Designing a minibinder against bacterial inorganic pyrophosphatase

The target is a bacterial inorganic pyrophosphatase, and the starting design is a helical minibinder of 70 residues.

Target: MHPWHDLGPGRGTPRVVDAFIEIPRGGRVKYEVDGDTGLLRASRVLYGAIHYPANYGFIARTLDDDGDALDILVLAQEEVQPGALVSARVIGVMPMIDGGDVDDKVIAVMVGDPAFEVVRSLDDLPPYAMNEIMRFFGDDKAREEKEVRVAAPLGLDEAVRVVEQCCLAYDADRAARATAGRA

Starting design: SEIMVVLEVSLRKMRKALARGDEDGFNFYAGRFEAYAGMMLPEERNEEYLEAVREFEELRRAFAEQMARR

Folding the sequences together gives this model.
Amino acid sequence: MHPWHDLGPGRGTPRVVDAFIEIPRGGRVKYEVDGDTGLLRASRVLYGAIHYPANYGFIARTLDDDGDALDILVLAQEEVQPGALVSARVIGVMPMIDGGDVDDKVIAVMVGDPAFEVVRSLDDLPPYAMNEIMRFFGDDKAREEKEVRVAAPLGLDEAVRVVEQCCLAYDADRAARATAGRA
Amino acid sequence: SEIMVVLEVSLRKMRKALARGDEDGFNFYAGRFEAYAGMMLPEERNEEYLEAVREFEELRRAFAEQMARR
């Protein structure tokens, strides 16, 4: 079982997706699904007093321009255990450039969290919520001396299109691999 | 600026769409570029912005030529 390849993006995709959580809200250990084993690997501890501002993971069977699954931040009142699946309502997307590659971050809220039940778009959040997320990604990468440039957050229509395109890109990539692997 | 990053992201995605012959993807990111370029204040339209606009126009021409061959 590999969480990226053997799970799906969710029955409500692209508006409500299943997010595989790697890193809980407030976590300082960067967990990543290992590409070869499908297990969570603790890759590093964040520098300084920086903590993840939301539950963080990816949407299965998606492919972003950086060659990895499409990343997602799931806003919720509570942390979510690493390895859990969460139904997440998409509300926006924050593109960024990381070392020359585009790395999109979908912004979503946890379905079933009463505090976020009425949140349907980024405009329904306090402005500080997105500023904290943008600062987190800018500060963490800059302290590691990597070139990181964080884009202005984009709304729901943009996010939906990004999710759809990353699902299509994944399917196209898998189809191409299947063709290339035939003898 | 944060808007300039949106423009650069859009150009990178347009380049990939052009290389793949992905008409829908190209048109999507070209529309994004146009919308966000229009949001740049005149005093923010420096050399970086002008270079981005020049590349955008080059990509549009290349895309139009690609479609004309189909």

The binder's first helix lays Val5 and Val9 on a target patch that includes Pro95, Ile97 and Val102, while its Lys13 pairs with the target's Asp64, Asp65 and Asp104. The second helix rests Phe28 against the target's Glu158 and Arg161. All structures and binding effects here are computed, not measured, and may be mistaken. Each variant makes substitutions in the working design, the best binder so far, and is compared with it.

1. Binder Arg20, in the first helix, has no steady target contact. Is the R20L variant a stronger or weaker binder? Result: Stronger, by prediction. Leu20 packs on the target's Leu168 and Ala169, probably covering a nonpolar patch that suits arginine poorly. R20L enters the working design.

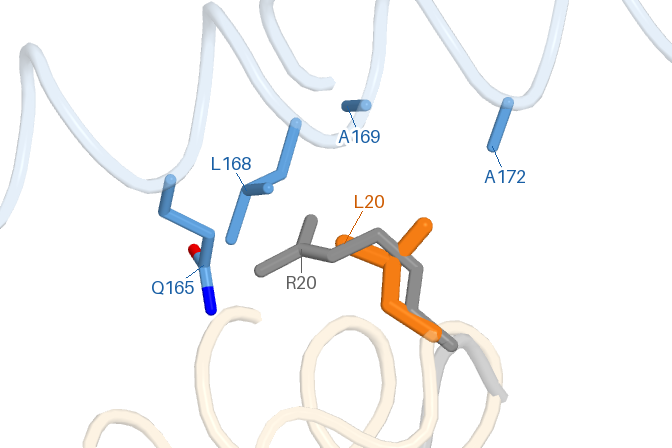
R20L near target Leu168 and Ala169, with the old binder overlaid on the new pose (old side chain gray, new orange, target blue). The close-ups each come from a single predicted structure, whose polar contacts are dashed; the text follows the consensus of the predictions, so the two can differ.

2. Binder Leu20 touches the target's Leu168 and Ala169. Assess whether L20F damages binding. Result: It does; predicted binding suffers badly. Phe20 reaches Ala169 and Ala172 but loses Leu168, suggesting that a flat ring fits less well than a branched chain. Leu20 stays.

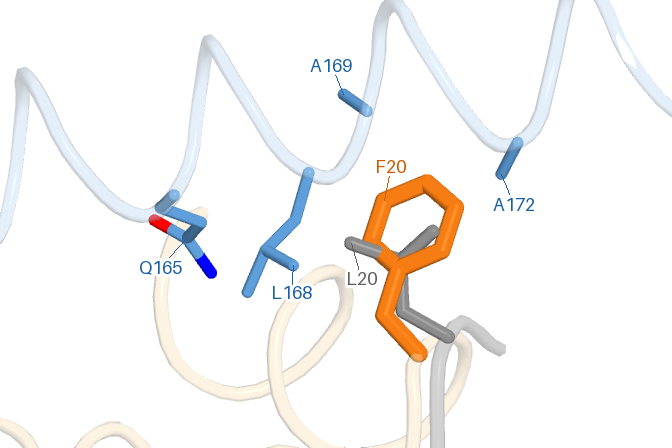
L20F beside target Leu168, Ala169 and Ala172.

3. Binder Lys13 now forms salt bridges with the target's Asp64 and Asp104. It and Lys16 touch target Gln165, while third-helix Glu48 grazes target Arg149. Is K13V + K16Y + E48D going to bind worse? Result: Yes, far worse in the prediction, with no reliable placement on the target. Removing positive charge beside the aspartates is a plausible cause, though no substitution is isolated. None is kept.

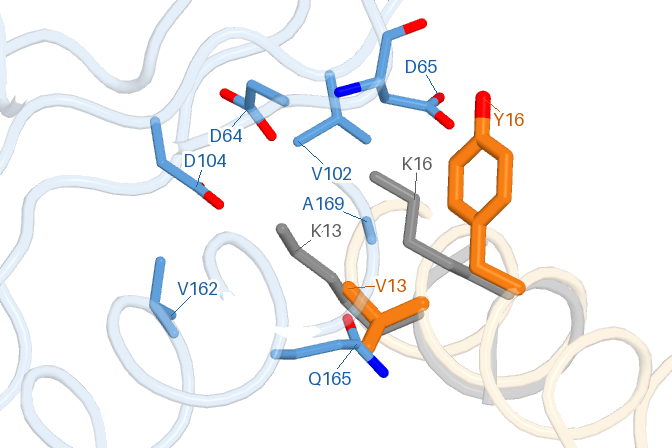
K13V + K16Y overlaid on the earlier design's pose, near target Asp64, Asp104 and Gln165.

4. Binder Lys13 still bridges the target's Asp64 and Asp104. Would the binder bind better or worse after K13F alone? Result: Much worse, as modelled. Phe13 packs on target Val102, Val162 and Gln165, but both salt bridges vanish. Nonpolar contact apparently cannot replace charge pairing here, so Lys13 remains.

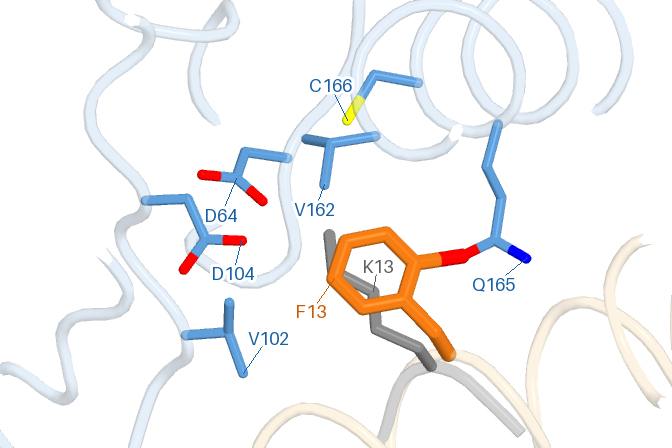
K13F among target Asp64, Val102, Asp104, Val162 and Gln165.

5. Binder Lys16, a helical turn further along, touches only the target's Gln165. Is K16R a stronger or weaker binder? Result: Predicted to be stronger. Arg16 adds a salt bridge to target Asp65, hydrogen bonds to the backbone of Leu63 and Asp64, and packing on Ala169. Its longer reach and extra donors probably help in this setting. K16R is adopted.

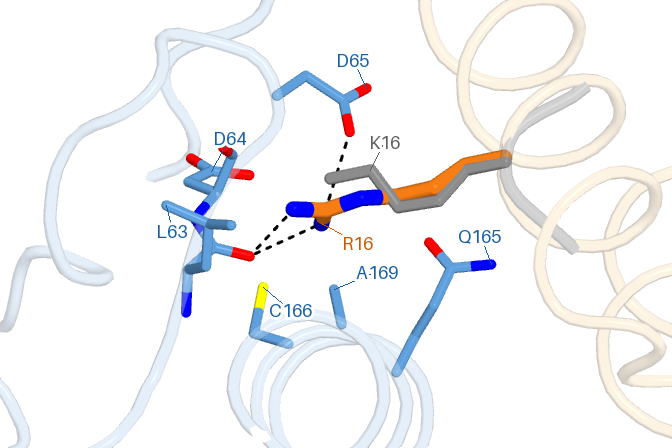
K16R with target Leu63, Asp64, Asp65, Gln165 and Ala169.

6. Binder Val5 nestles among the target's Pro95, Ile97 and Arg149 to Ala151; Val6 skims Ala151, and Leu20 covers Leu168 and Ala169. Assess whether V5A + V6A + L20F damages binding. Result: It does; computed binding falls sharply, and no dependable pose emerges. L20F was already harmful alone, so the cost of shrinking the valines is unknown. The working design is unchanged.

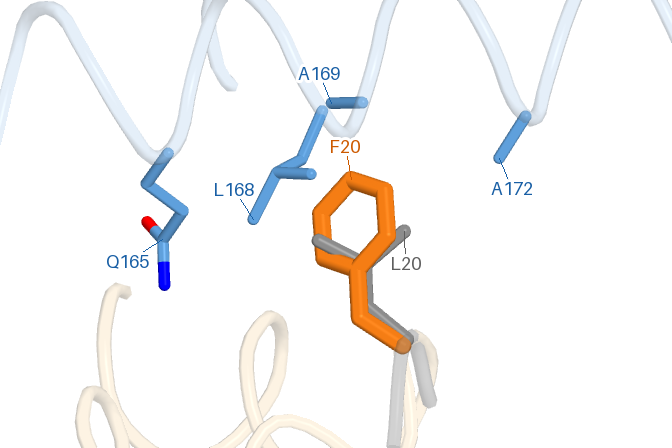
L20F overlaid on the earlier design's pose, near target Leu168 and Ala169.

7. Binder Arg12 packs on the target's Val102 and hydrogen-bonds to the Gly100 backbone. Is R12Q going to bind worse? Result: No, about equally, by prediction. Gln12 loses the hydrogen bond but packs on Val102 and Asp65, so positive charge seems dispensable here. With no gain, Arg12 stays.

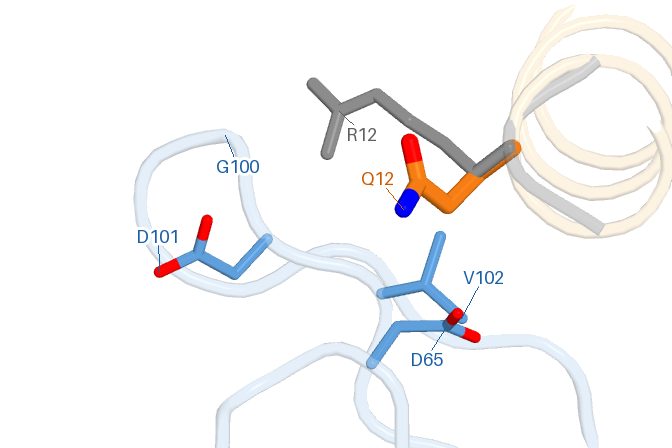
R12Q near target Asp65, Gly100 and Val102.

8. Binder Met4, early in the first helix, makes no lasting target contact. Would binding be better or worse after M4F? Result: Neither; it is expected to be similar. Phe4 only brushes target Arg149, probably too peripheral a contact to matter. M4F is not kept.

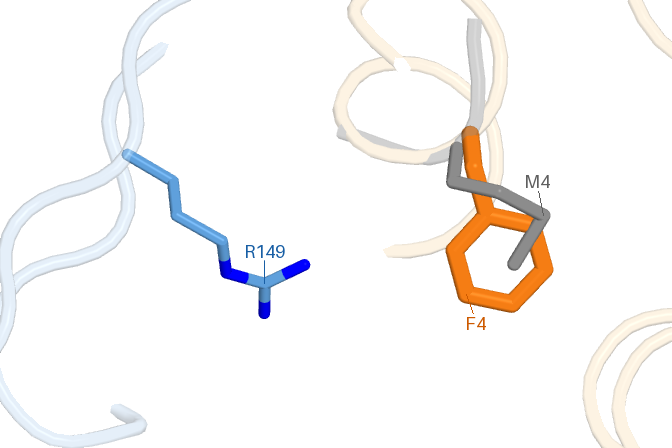
M4F beside target Arg149.

9. Binder Arg12 contacts the target's Gly100 and Val102, Lys13 pairs with its Asp64 and Asp104, and third-helix Glu58 has no steady partner. Is R12H + K13R + E58R a stronger or weaker binder? Result: Stronger, as computed. His12 keeps the Val102 contact, and Arg58 stays clear of the target. Arg13 retains both salt bridges and adds a hydrogen bond to target Gln165. That may explain the gain, but the effects cannot be separated. All three carry forward.

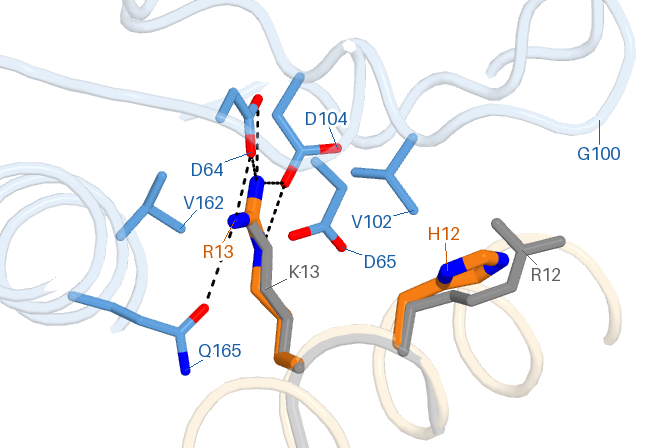
R12H + K13R near target Asp64, Val102, Asp104 and Gln165.

10. Binder Val5 sits against the target's Pro95, Arg149, Val150 and Ala151. Assess whether V5W damages binding. Result: It does; modelled binding suffers severely. Trp5 touches only Ile97 and Ala151, and binder Glu2 loses its hold on target Ala151 and Ala152. The indole is probably too bulky for this hollow. Val5 stays.

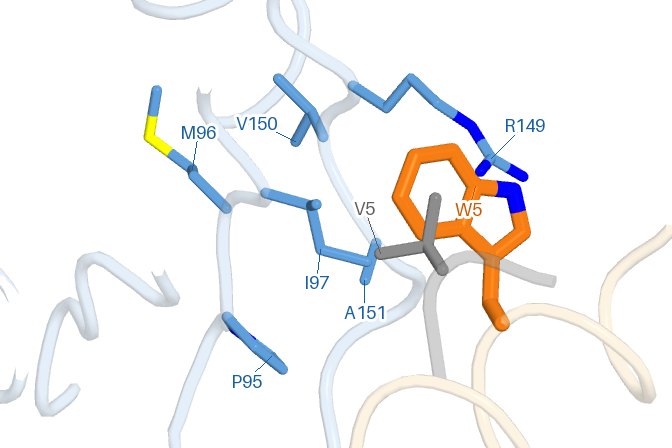
V5W among target Pro95, Ile97, Arg149, Val150 and Ala151.

11. Binder Glu2 packs on the target's Ala151 and hydrogen-bonds to the Ala152 backbone, while Leu20 lies on Leu168 and Ala169. Is E2Q + L20R going to bind worse? Result: Yes, much worse, the prediction says. Gln2 preserves both contacts, whereas Arg20 only grazes target Gln165 and Leu168. Lost nonpolar packing is the likelier cause, though this pair cannot prove it. Neither is kept.

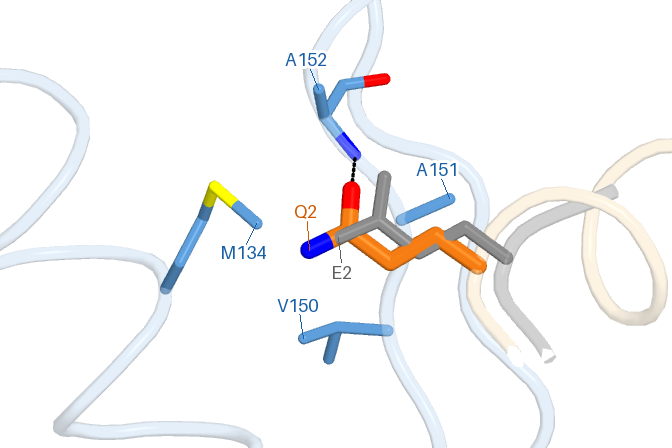
E2Q near target Ala151 and Ala152.

12. Binder Arg16 hydrogen-bonds to the target's Asp64 backbone and packs on Gln165 and Ala169. Second-helix Tyr29 lightly touches target Glu158, Arg161, Val162 and Gln165. Would binding be better or worse after R16K + Y29F? Result: Better, by prediction. Lys16 touches just Gln165, while Phe29 packs on Arg161 and Val162. Shedding the hydroxyl may let the ring settle, and Arg16 may matter less with Arg13 present, but neither idea is tested alone. Both substitutions are adopted.

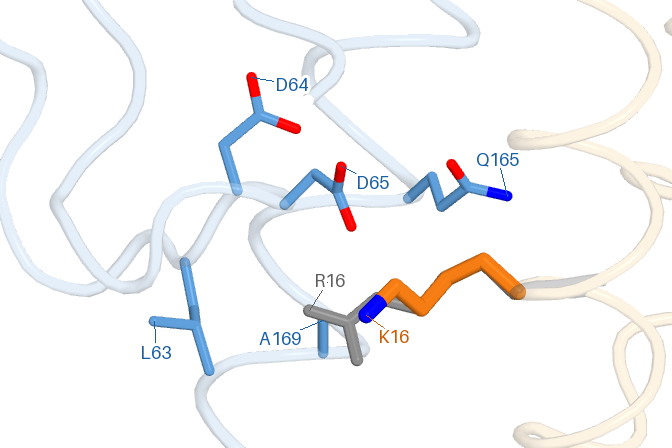
R16K near target Asp64, Gln165 and Ala169.

13. Binder Glu2 holds the target's Ala151 and Ala152, Val5 fills the hollow by Pro95, and Val9 covers Ile97 and Val102. Is E2G + V5Q + V9A a stronger or weaker binder? Result: Predicted to be far weaker, with no trustworthy bound arrangement. Together the substitutions probably strip the first helix of much of its nonpolar grip, though their shares are unknown. All are dropped.

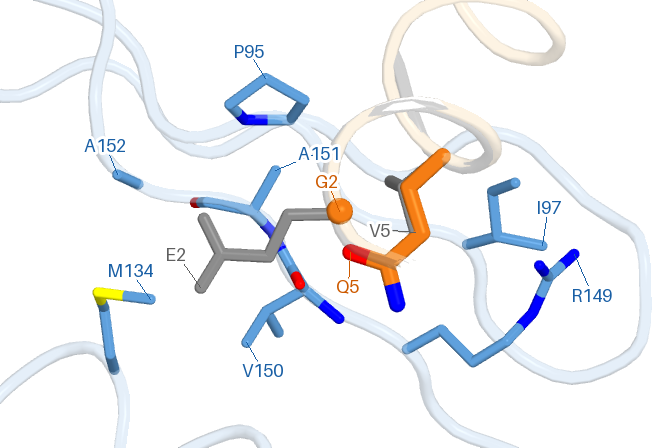
E2G + V5Q overlaid on the earlier design's pose, near target Pro95, Ile97, Ala151 and Ala152.

14. Binder Ala17 just reaches the target's Gln165, and Leu20 packs on Leu168 and Ala169. Assess whether A17G + L20A damages binding. Result: It does; predicted binding suffers. Gly17 still skims Gln165, but Ala20 has no steady contact, and binder Asp22 leaves target Leu168. Alanine seems too short, and glycine may also loosen the helix. Neither carries forward.

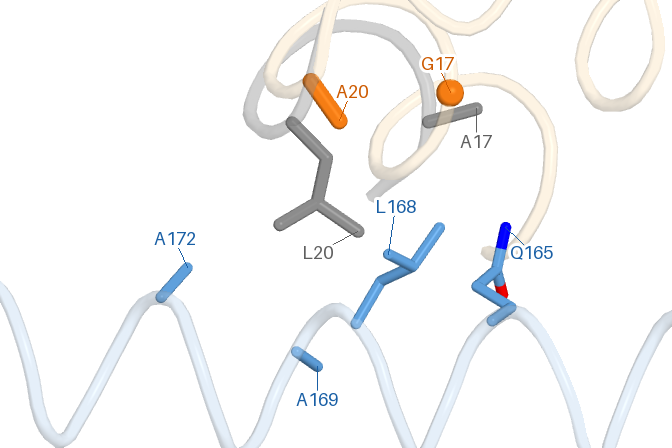
A17G + L20A near target Gln165, Leu168 and Ala169.

15. Binder Phe28, in the second helix, packs on the target's Glu158 and Arg161. Is F28G going to bind worse? Result: Yes, far worse, as modelled. Gly28 hardly reaches either residue, and the binder sits differently. The ring probably braces it against these long side chains, though glycine could also destabilize the helix. Phe28 stays.

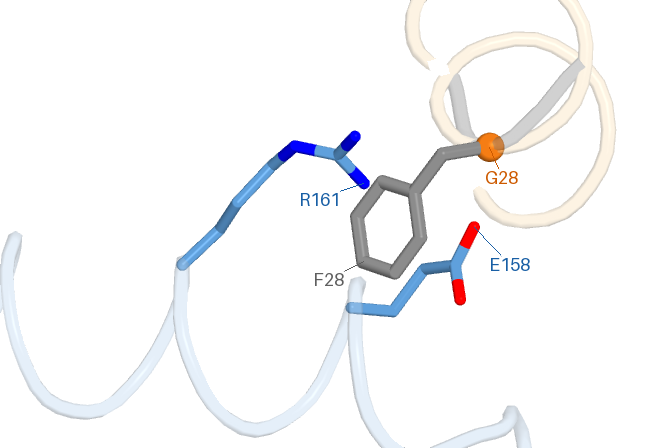
F28G near target Glu158 and Arg161, with the old binder overlaid on the new pose.

16. Binder Leu20 still rests on the target's Leu168 and Ala169. Would binding be better or worse after L20R alone? Result: Much worse, by prediction. Arg20 packs only on Ala169, and binder Asp22 also loses Leu168. A charged side chain evidently covers this patch poorly, consistent with variants 1 and 11. Leu20 is retained.

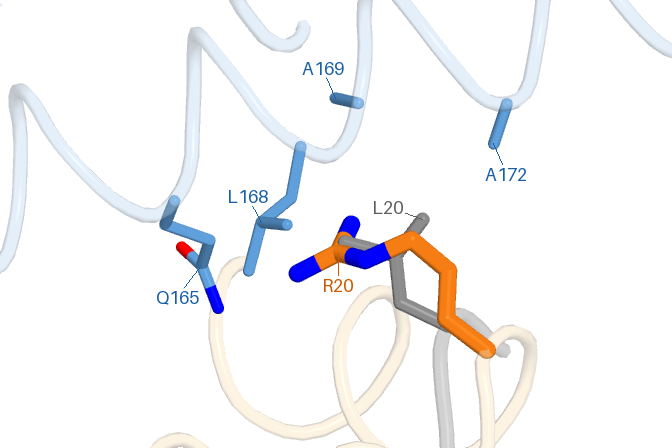
L20R beside target Leu168 and Ala169.

The best design is variant 12, which differs from the start by R12H + K13R + R20L + Y29F + E58R. Its interface is modelled with confidence, and its predicted binding is far better than the starting design's.

Final design: SEIMVVLEVSLHRMRKALALGDEDGFNFFAGRFEAYAGMMLPEERNEEYLEAVREFERLRRAFAEQMARR

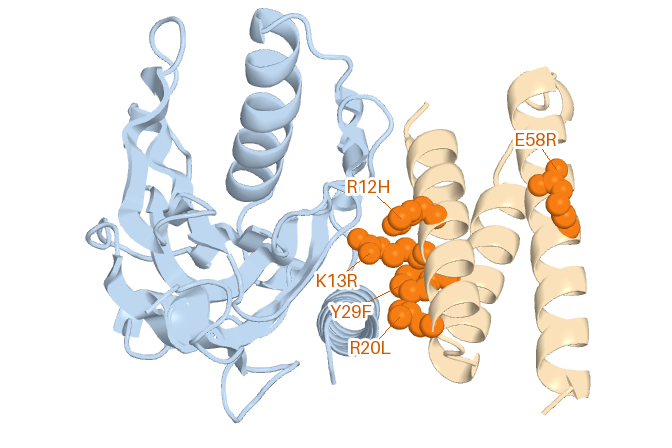
The final complex, with the target pale blue, the binder pale orange and side chains that differ from the start as orange spheres.

The predictions favor a binder with nonpolar anchors of the right size on either side of a positive charge. Binder position 5 suits a compact valine by the target's Pro95 and Ile97, supported by Val9. Position 20 suits leucine on target Leu168 and Ala169, and position 13 needs arginine or lysine facing target Asp64 and Asp104. On the second helix, Phe28 braces against target Glu158 and Arg161, and Phe29 fits beside it, though its benefit is not isolated. Positions 4 and 12 appear tolerant, and the better choice at 16 may depend on its neighbors. The predictions argue against tryptophan at 5, losing the charge at 13, glycine at 28, and phenylalanine, arginine or probably alanine at 20.